The target was inorganic pyrophosphatase from Erysipelotrichaceae.

Target sequence: MNEVENNALFWQKLDSLVLSGTLKIEYPKGSAHERYHNLIYPVDYGALSDATSPEAEKVYAYKGSENTNDVTAIAVTTDILDKDCLVRLLIGCTEEESARILEFLNQTEFQKAILVRRVNTVPSWAIND

Starting minibinder sequence: MKERIPLSLKPEFIEDEDGNIYANADIILKTDDDEFIRRLVFIYDKKDRFIEAEELGVIYRKQ

In silico complex, binder last:
């Protein structure tokens, strides 16, 4: 099915992006959020830049505890007050880390996050929020 | 040959006649050779309360 192939290629391209870039951790695990100081980063968070195009827009990512550079999920947020959307990669994040990242991103009524997971290990009724 | 930082988000916030807001978020992964679009929608009611989010699909285009 073309959509299955498209999904597999999508994740492969994200892995290539991570491998070709340099991740600079800006907020380590355990540090406080810049805007919401009671909110603590559950994993390392930083920016991935393309060394061959340093002027290019950065891609933001969480770096989990697994010993891999595979992109395991994408976090997508919307903010209804700021009318803004953000995307962040989850690199080498366990399901526990991914759940904590989702909770960390869902701290207000105005910002909502979902995860697009590379491997759907939950039952379909859980995926169809 | 330069590869763009390929991941972008094209947000669009659309209010319907009942005051519900559809935040359309297309994740665009574009390389020199091809483009992938993952389409997502977040729905808020007229009081700006979150209702739901869903993924609509993955589209591939060869450049």
């Amino acid at each position: 099915m073309n959509e299955v192939e498209n999904n597999a290629l999508f994740w492969q391209k994200l892995d290539s992006l991570v491998l070709s870039g340099t991740l600079k951790i800006e907020y380590p695990k355990g540090s406080a959020h810049e805007r919401y100081h009671n909110l603590i980063y559950p994993v390392d968070y930083g920016a991935l830049s393309d060394a061959t195009s340093p002027e290019a827009e950065k891609v933001y990512a969480y770096k989990g505890s697994e010993n891999t550079n595979d992109v395991t999920a994408i976090a997508v947020t919307t903010d209804i007050l700021d009318k803004d959307c953000l995307v962040r990669l989850l690199i080498g994040c366990t399901e526990e880390e991914s759940a904590r990242i989702l909770e960390f991103l869902n701290q207000t009524e105005f910002q909502k996050a979902i995860l697009v997971r590379r491997v759907n290990t939950v039952p379909s009724w859980a995926i169809n929020d | 040959m330069k590869e763009r930082i390929p991941l972008s988000l094209k947000p669009e916030f659309i209010e319907d006649e009942d005051g519900n807001i559809y935040a359309n978020a297309d994740i665009i992964l574009k390389t020199d050779d091809d483009e992938f679009i993952r389409r997502l929608v977040f729905i808020y009611d007229k009081k700006d309360r979150f209702i739901e989010a869903e993924e609509l699909g993955v589209i591939y285009r060869k450049q």

All structures and changes in binding described here were predicted by computation, and none was measured.

## Trial 1: Ile59

Judged against the starting design, the first incumbent, the binder mutation Ile59 to Ala conferred no appreciable change in predicted binding. Ile59, in strand 4, had no lasting contact to lose, and alanine only grazed target Asn6. Binder Tyr44 lost its hydrogen bond to the backbone of target Thr78 without evident cost. The incumbent stayed.

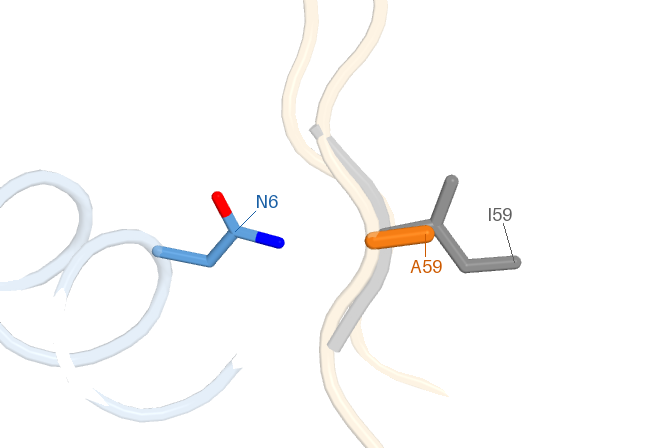
Ile59 to Ala near target Asn6, with the old side chain in gray, the new one in orange and the target in blue. In every panel, a dashed line is a polar contact in that particular model; the text counts only contacts that most of the models share.

## Trial 2: Phe13 and Phe42

With Phe13 to Trp and Phe42 to His engineered in, the binder was predicted to be a far looser partner, and the pair was dropped. Phe13 had lain against target Ile80, Lys83, Asp84 and Cys85, and Phe42 against target Val76, Thr78, Lys112, Ala113 and Ile114. The variant could not be placed reliably, so its contacts were unknown. Polar histidine may have suited its largely nonpolar site poorly, but the trial did not separate the mutations.

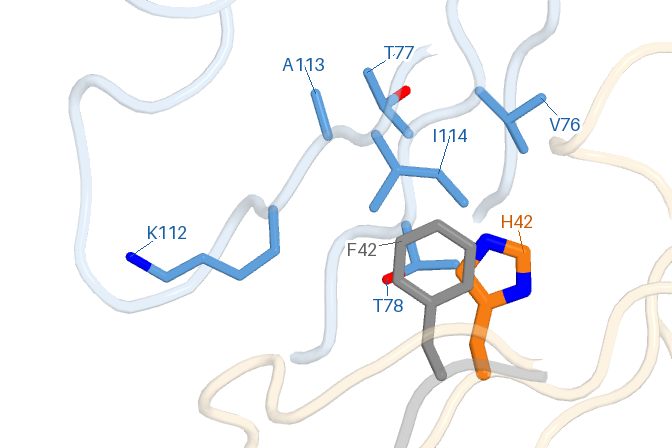
Phe42 to His, overlaid on the incumbent's pose, among target Val76, Thr78, Lys112 and Ile114.

## Trial 3: Arg38

Changing Arg38 to Pro was expected to compromise binding, so arginine stayed. From strand 3, it had hydrogen-bonded to target Asn7 and rested on target Phe10; proline kept only the latter contact. Binder Phe36 and Tyr60 also parted from target Asn6. Proline restricts the backbone and lacks an amide hydrogen for strand pairing, so a disturbed strand was a plausible cause.

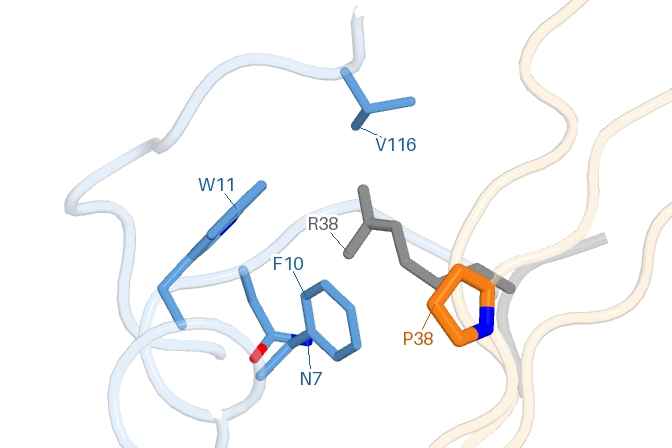
Arg38 to Pro beside target Asn7, Phe10, Trp11 and Val116.

## Trial 4: Val58

The next mutation was Val58 to Phe. It helped predicted binding and entered the incumbent. Valine, in strand 4, had only skimmed target Glu3 and Asn6, whereas phenylalanine lay against Asn6, Asn7 and Phe10 on a target helix. The larger ring probably covered surface that valine was too short to reach, and it offered Phe10 an aromatic neighbor.

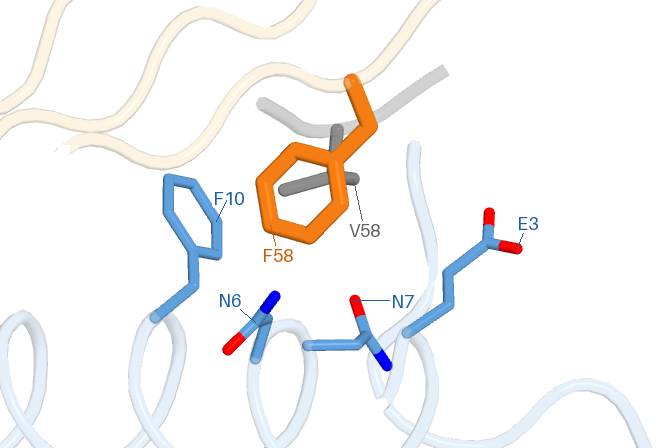
Val58 to Phe beside target Glu3, Asn6, Asn7 and Phe10.

## Trial 5: Phe13 and Arg38

Relative to the incumbent, Phe13 to Trp with Arg38 to Asp left predicted binding about the same, and neither was kept. Tryptophan retained the contacts of Phe13, reached target Thr78 and hydrogen-bonded to the backbone of target Lys83. The short aspartate gave up target Asn7 and Phe10 and only brushed target Val116. A gain may have offset a loss, or both mutations may have mattered little.

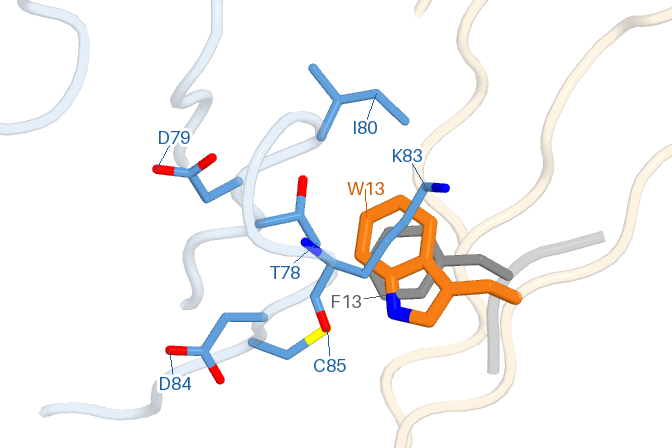
Phe13 to Trp among target Thr78, Ile80, Lys83, Asp84 and Cys85.

## Trial 6: Ala23 and Leu40

Once Ala23 to Arg and Leu40 to Gln were introduced, the target was predicted to find the binder a much looser partner. Ala23 had sat against target Thr78, and Leu40 against the hydrophobic target residues Val76, Ile114 and Val116. No dependable model of the new complex emerged. Arginine might have crowded a small space, or glutamine might have buried a polar amide, but neither could be blamed alone. Both were discarded.

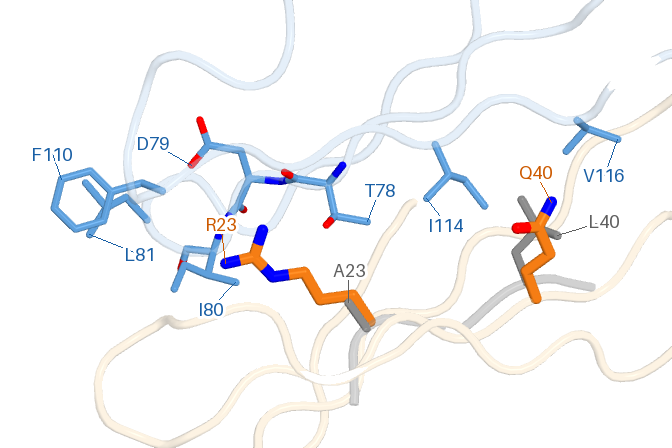
Ala23 to Arg and Leu40 to Gln, overlaid on the incumbent's pose, near target Thr78, Ile80, Ile114 and Val116.

## Trial 7: Pro11

Replacement of proline in the mutation Pro11 to Ala was expected to improve binding, and this variant became the incumbent. Both residues touched target Cys85. Elsewhere, binder Ile27 gained target Ile74, while binder Ala25 and Phe42 lost target Cys85 and Thr77, respectively. These exchanges did not explain the gain, which may have come from freeing strand 1 of proline's backbone constraints.

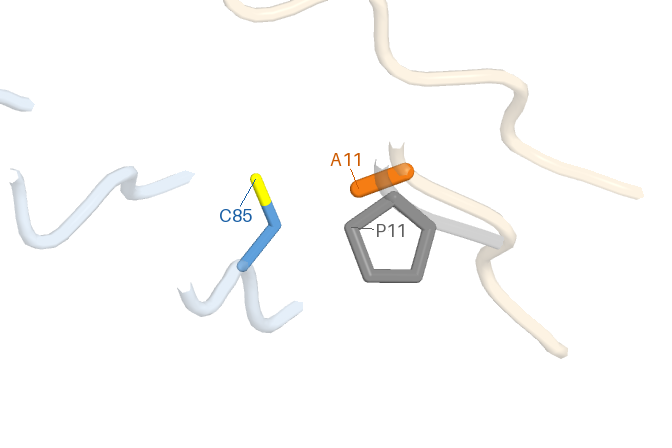
Pro11 to Ala beside target Cys85.

## Trial 8: Phe42

This trial concerned Phe42 to Lys. It hurt predicted binding severely and was rejected. The phenyl ring had spanned target Val76, Thr78, Lys112, Ala113 and Ile114, whereas lysine settled against none of them. A flexible, charged chain was probably a poor substitute on this largely nonpolar strand surface, particularly beside the like charge of target Lys112.

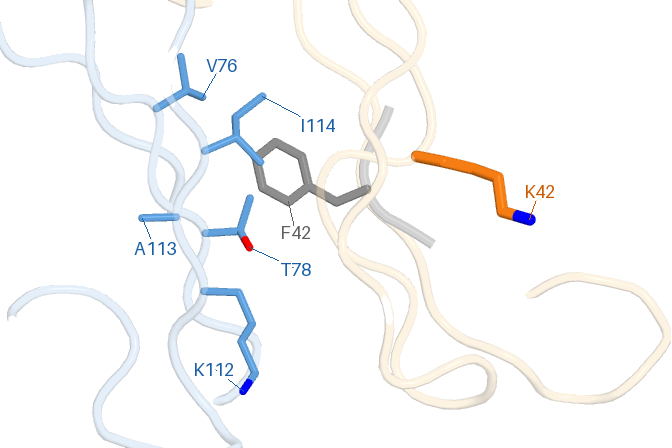
Phe42 to Lys with target Val76, Thr78, Lys112, Ala113 and Ile114.

## Trial 9: Glu3

Judged against the incumbent, Glu3 to Asn in the binder conferred no clear change in predicted binding and was not kept. Glutamate had only grazed target Asp50, and asparagine lightly met target Asp50 and Thr52. Removing a negative charge near an aspartate might have relieved repulsion, but this loop seemed too peripheral for that to matter.

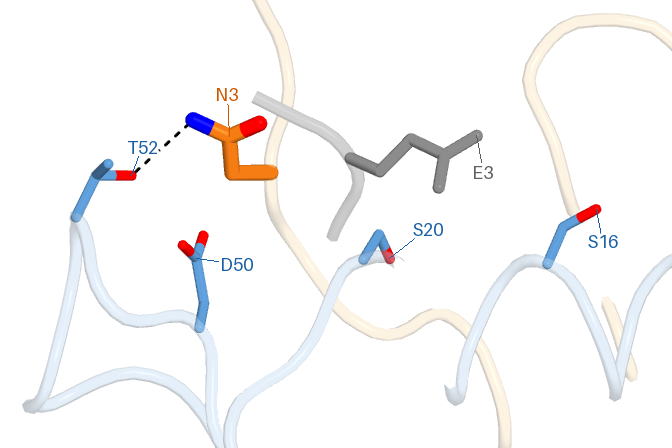
Glu3 to Asn near target Ser16, Ser20, Asp50 and Thr52.

## Trial 10: Glu3

With Glu3 to Ser built in, the binder was predicted to be an essentially unchanged partner, and the incumbent stood. Serine lost even the glancing contact with target Asp50. The similar outcomes for glutamate, asparagine and serine suggested that this binder position contributed little to recognition.

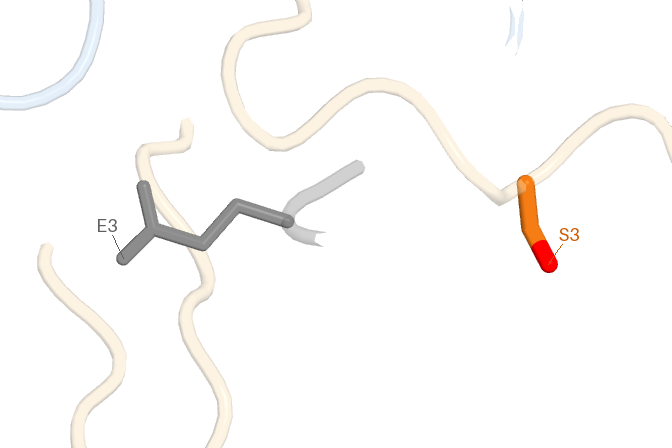
Glu3 to Ser, with the old binder overlaid on the new pose and no target residue near enough to draw.

## Trial 11: Lys2 and Arg38

Making Lys2 to His and Arg38 to Trp together was expected to leave binding much as it was. Neither residue at position 2 held on to the target. Tryptophan preserved the contacts of Arg38 with target Phe10 and Val116 but lost the hydrogen bond to target Asn7, which therefore appeared dispensable in this background. Neither mutation was carried forward.

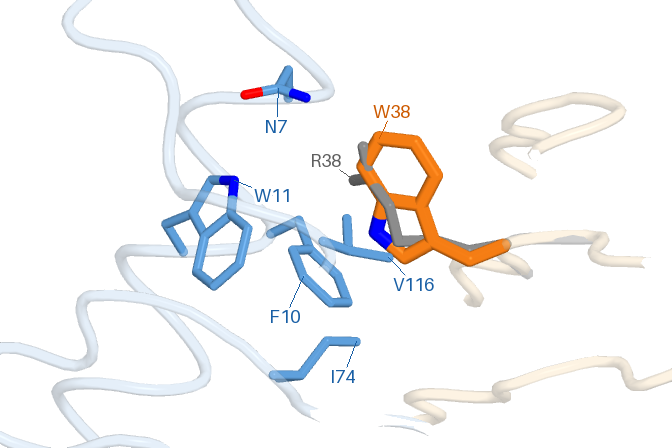
Arg38 to Trp among target Asn7, Phe10, Trp11, Ile74 and Val116.

## Trial 12: Leu40

Next came Leu40 to Ile. It made little difference to predicted binding, and leucine remained. Isoleucine kept target Val76 and Ile114 but lost Val116, while binder Tyr44 gained a hydrogen bond to the backbone of target Phe110. The two isomers apparently covered this hydrophobic patch about equally well despite their different branching.

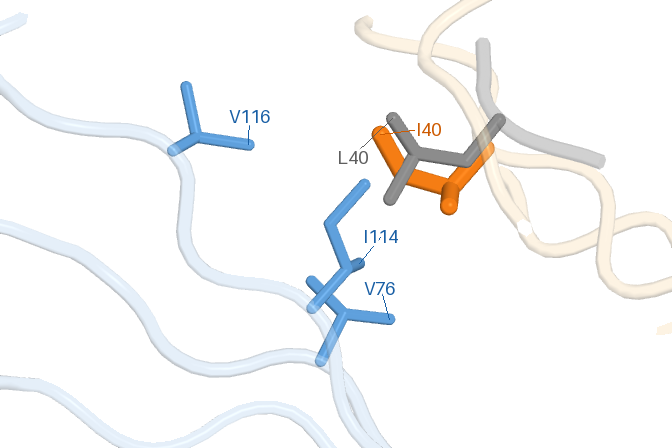
Leu40 to Ile beside target Val76, Ile114 and Val116.

## Trial 13: Ala11

Compared with the incumbent, Ala11 to Leu conferred about the same predicted binding and was not adopted. Leucine added target Asp84 to the existing contact with Cys85, but neighboring binder Phe13 lost both of those residues. The extra bulk seemed mainly to redistribute contacts along strand 1.

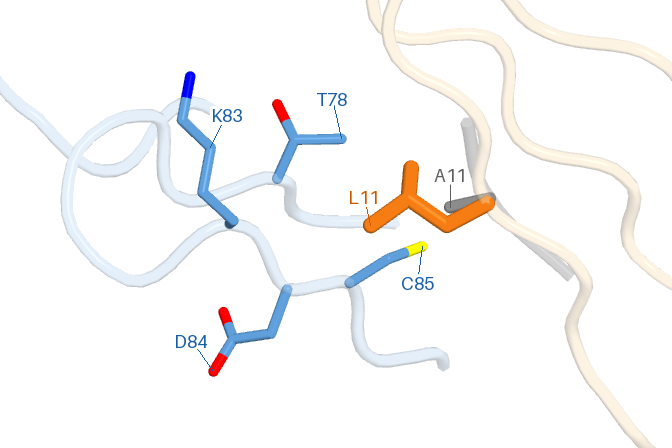
Ala11 to Leu near target Thr78, Lys83, Asp84 and Cys85.

## Trial 14: Phe42

When Phe42 to His was engineered in alone, the binder was predicted to be a looser partner, so phenylalanine stayed. Histidine kept the old contacts except target Ala113 and formed hydrogen bonds to the backbone of target Val76 and Lys112. Those bonds probably failed to repay the cost of stripping water from a polar ring. The penalty was milder than with lysine, perhaps because a ring still occupied the site.

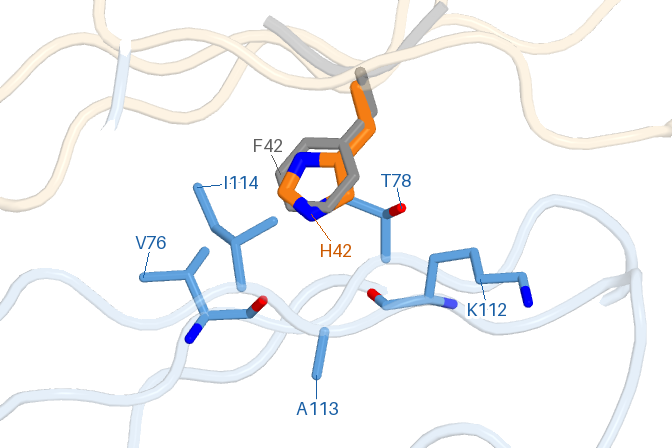
Phe42 to His among target Val76, Thr78, Lys112, Ala113 and Ile114.

## Trial 15: Phe50

Changing Phe50 to Asp was expected to leave binding largely untouched, and the incumbent was retained. This loop position lost its contact with target Lys112, and binder Phe13, Ala23 and Leu40 also shed contacts. However, binder Arg49 formed a salt bridge with target Glu109, and binder Ile51 met target Ile80, which may have compensated.

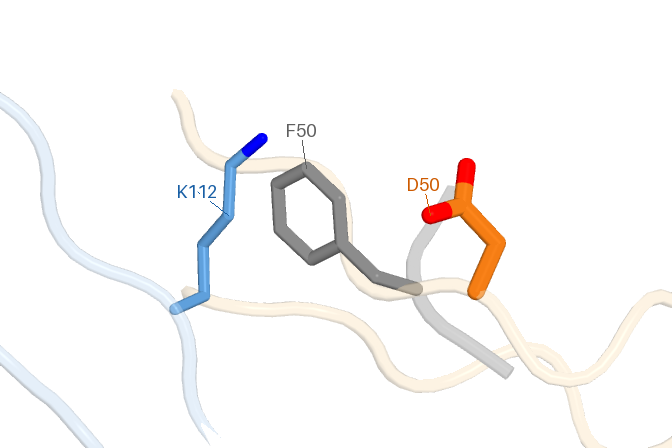
Phe50 to Asp near target Lys112.

## Trial 16: Asp48

The mutation in this trial was Asp48 to Leu. It did not appreciably alter predicted binding and was set aside. Both side chains rested against target Ile80, and no other contact changed. Leucine was the closer chemical match for isoleucine, but the loop may have been too exposed to reward it.

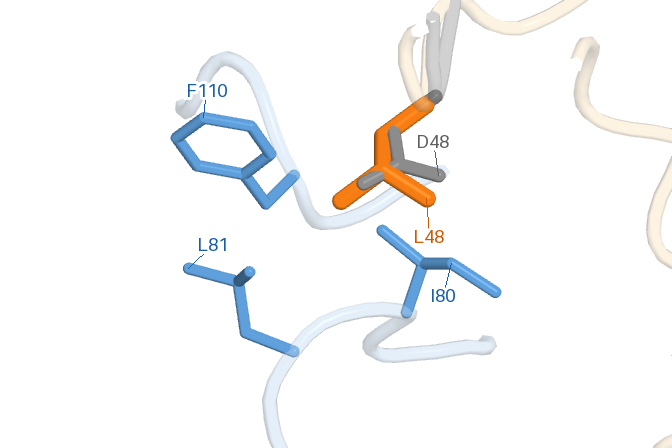
Asp48 to Leu near target Ile80, Leu81 and Phe110.

## Trial 17: Leu9 and Phe13

Judged against the incumbent, Leu9 to Ala with Phe13 to Trp conferred improved predicted binding, and both were carried forward. Alanine still met target Cys85, Leu86 and Val87. Tryptophan kept target Ile80 and Lys83, traded Asp84 and Cys85 for Thr78 and Asp79, and hydrogen-bonded to the Lys83 backbone, as an indole can and a phenyl ring cannot. Binder Tyr44 also regained its bond to the backbone of target Thr78.

The smaller residue at position 9 may have let strand 1 settle in a way that suited tryptophan. Neither mutation was tested alone, however, so the credit belonged to the pair.

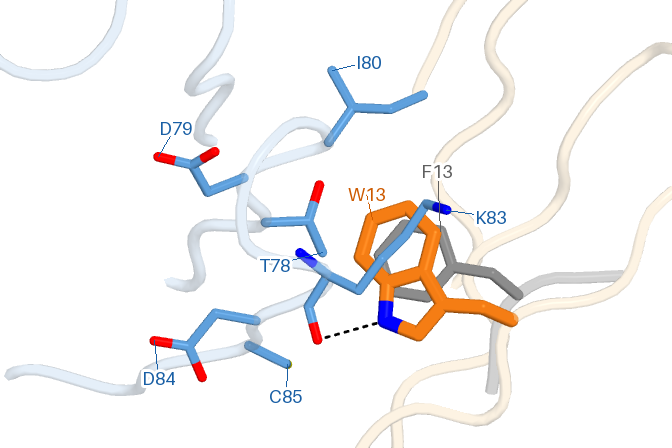
Phe13 to Trp with target Thr78, Asp79, Ile80, Lys83, Asp84 and Cys85.

## Trial 18: Asp48

With Asp48 to Tyr in place, the binder was predicted to be about as tight a partner as before, and aspartate stayed. Tyrosine kept target Ile80 and extended to target Leu81 and Phe110. The contacts did not explain why this wider reach brought no benefit.

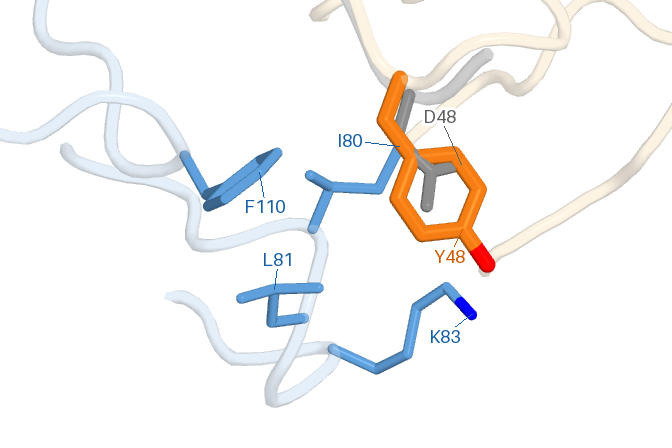
Asp48 to Tyr near target Ile80, Leu81, Lys83 and Phe110.

## Trial 19: Leu40

Changing Leu40 to Tyr was expected to leave binding roughly unaltered, and the incumbent stood. Tyrosine kept target Ile114 and exchanged Val76 for Val116, while binder Arg38 and Ala53 lost target Val116 and Ile114, respectively. The patch seemed to accept an aromatic ring, though partly at the expense of neighboring contacts.

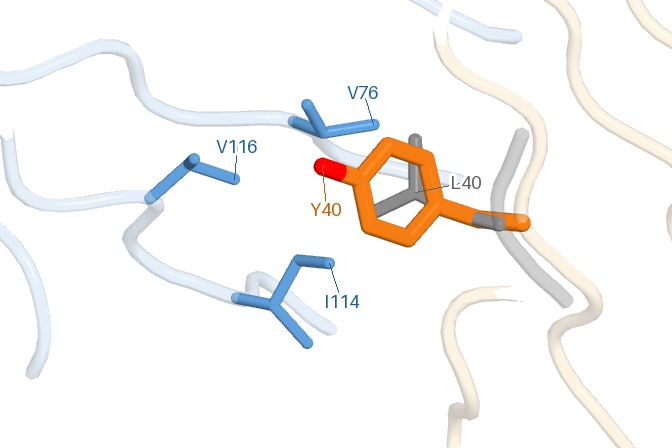
Leu40 to Tyr beside target Val76, Ile114 and Val116.

## The resulting design

The best design came from trial 17 and carried Leu9 to Ala, Pro11 to Ala, Phe13 to Trp and Val58 to Phe. It was predicted to bind far better than the starting design, and its interface was modelled with confidence.

Final sequence: MKERIPLSAKAEWIEDEDGNIYANADIILKTDDDEFIRRLVFIYDKKDRFIEAEELGFIYRKQ

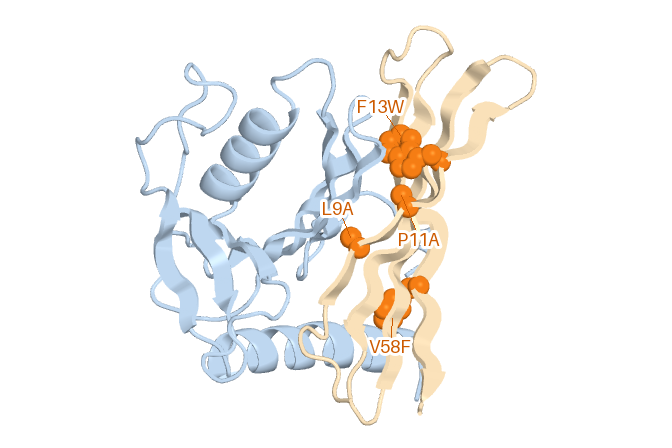
The whole final complex, with the target in pale blue, the binder in pale orange and the side chains that differ from the start as orange spheres.

The predictions favored a binder whose strands presented a mostly hydrophobic face. The clearest preference was for phenylalanine at binder position 42, over target Val76, Thr78, Lys112, Ala113 and Ile114. Beside it, position 40 accepted leucine, isoleucine or tyrosine, all with ample nonpolar surface. Position 58 favored an aromatic ring reaching target Asn6, Asn7 and Phe10. In strand 1, alanine or leucine served at position 11, and Ala9 was favored in combination with Trp13. The final model also retained hydrogen bonds from binder Tyr44 to target Thr78 and a salt bridge from binder Asp34 to target Lys13, although neither position was varied.

The predictions disfavored histidine or lysine at binder position 42, proline at strand positions 11 and 38, and Arg23 combined with Gln40. They were largely indifferent to the mutations tried at loop positions 2, 3, 48 and 50. An added contact or hydrogen bond did not reliably improve predicted binding, which appeared to depend more on regular strands and well-fitted nonpolar side chains.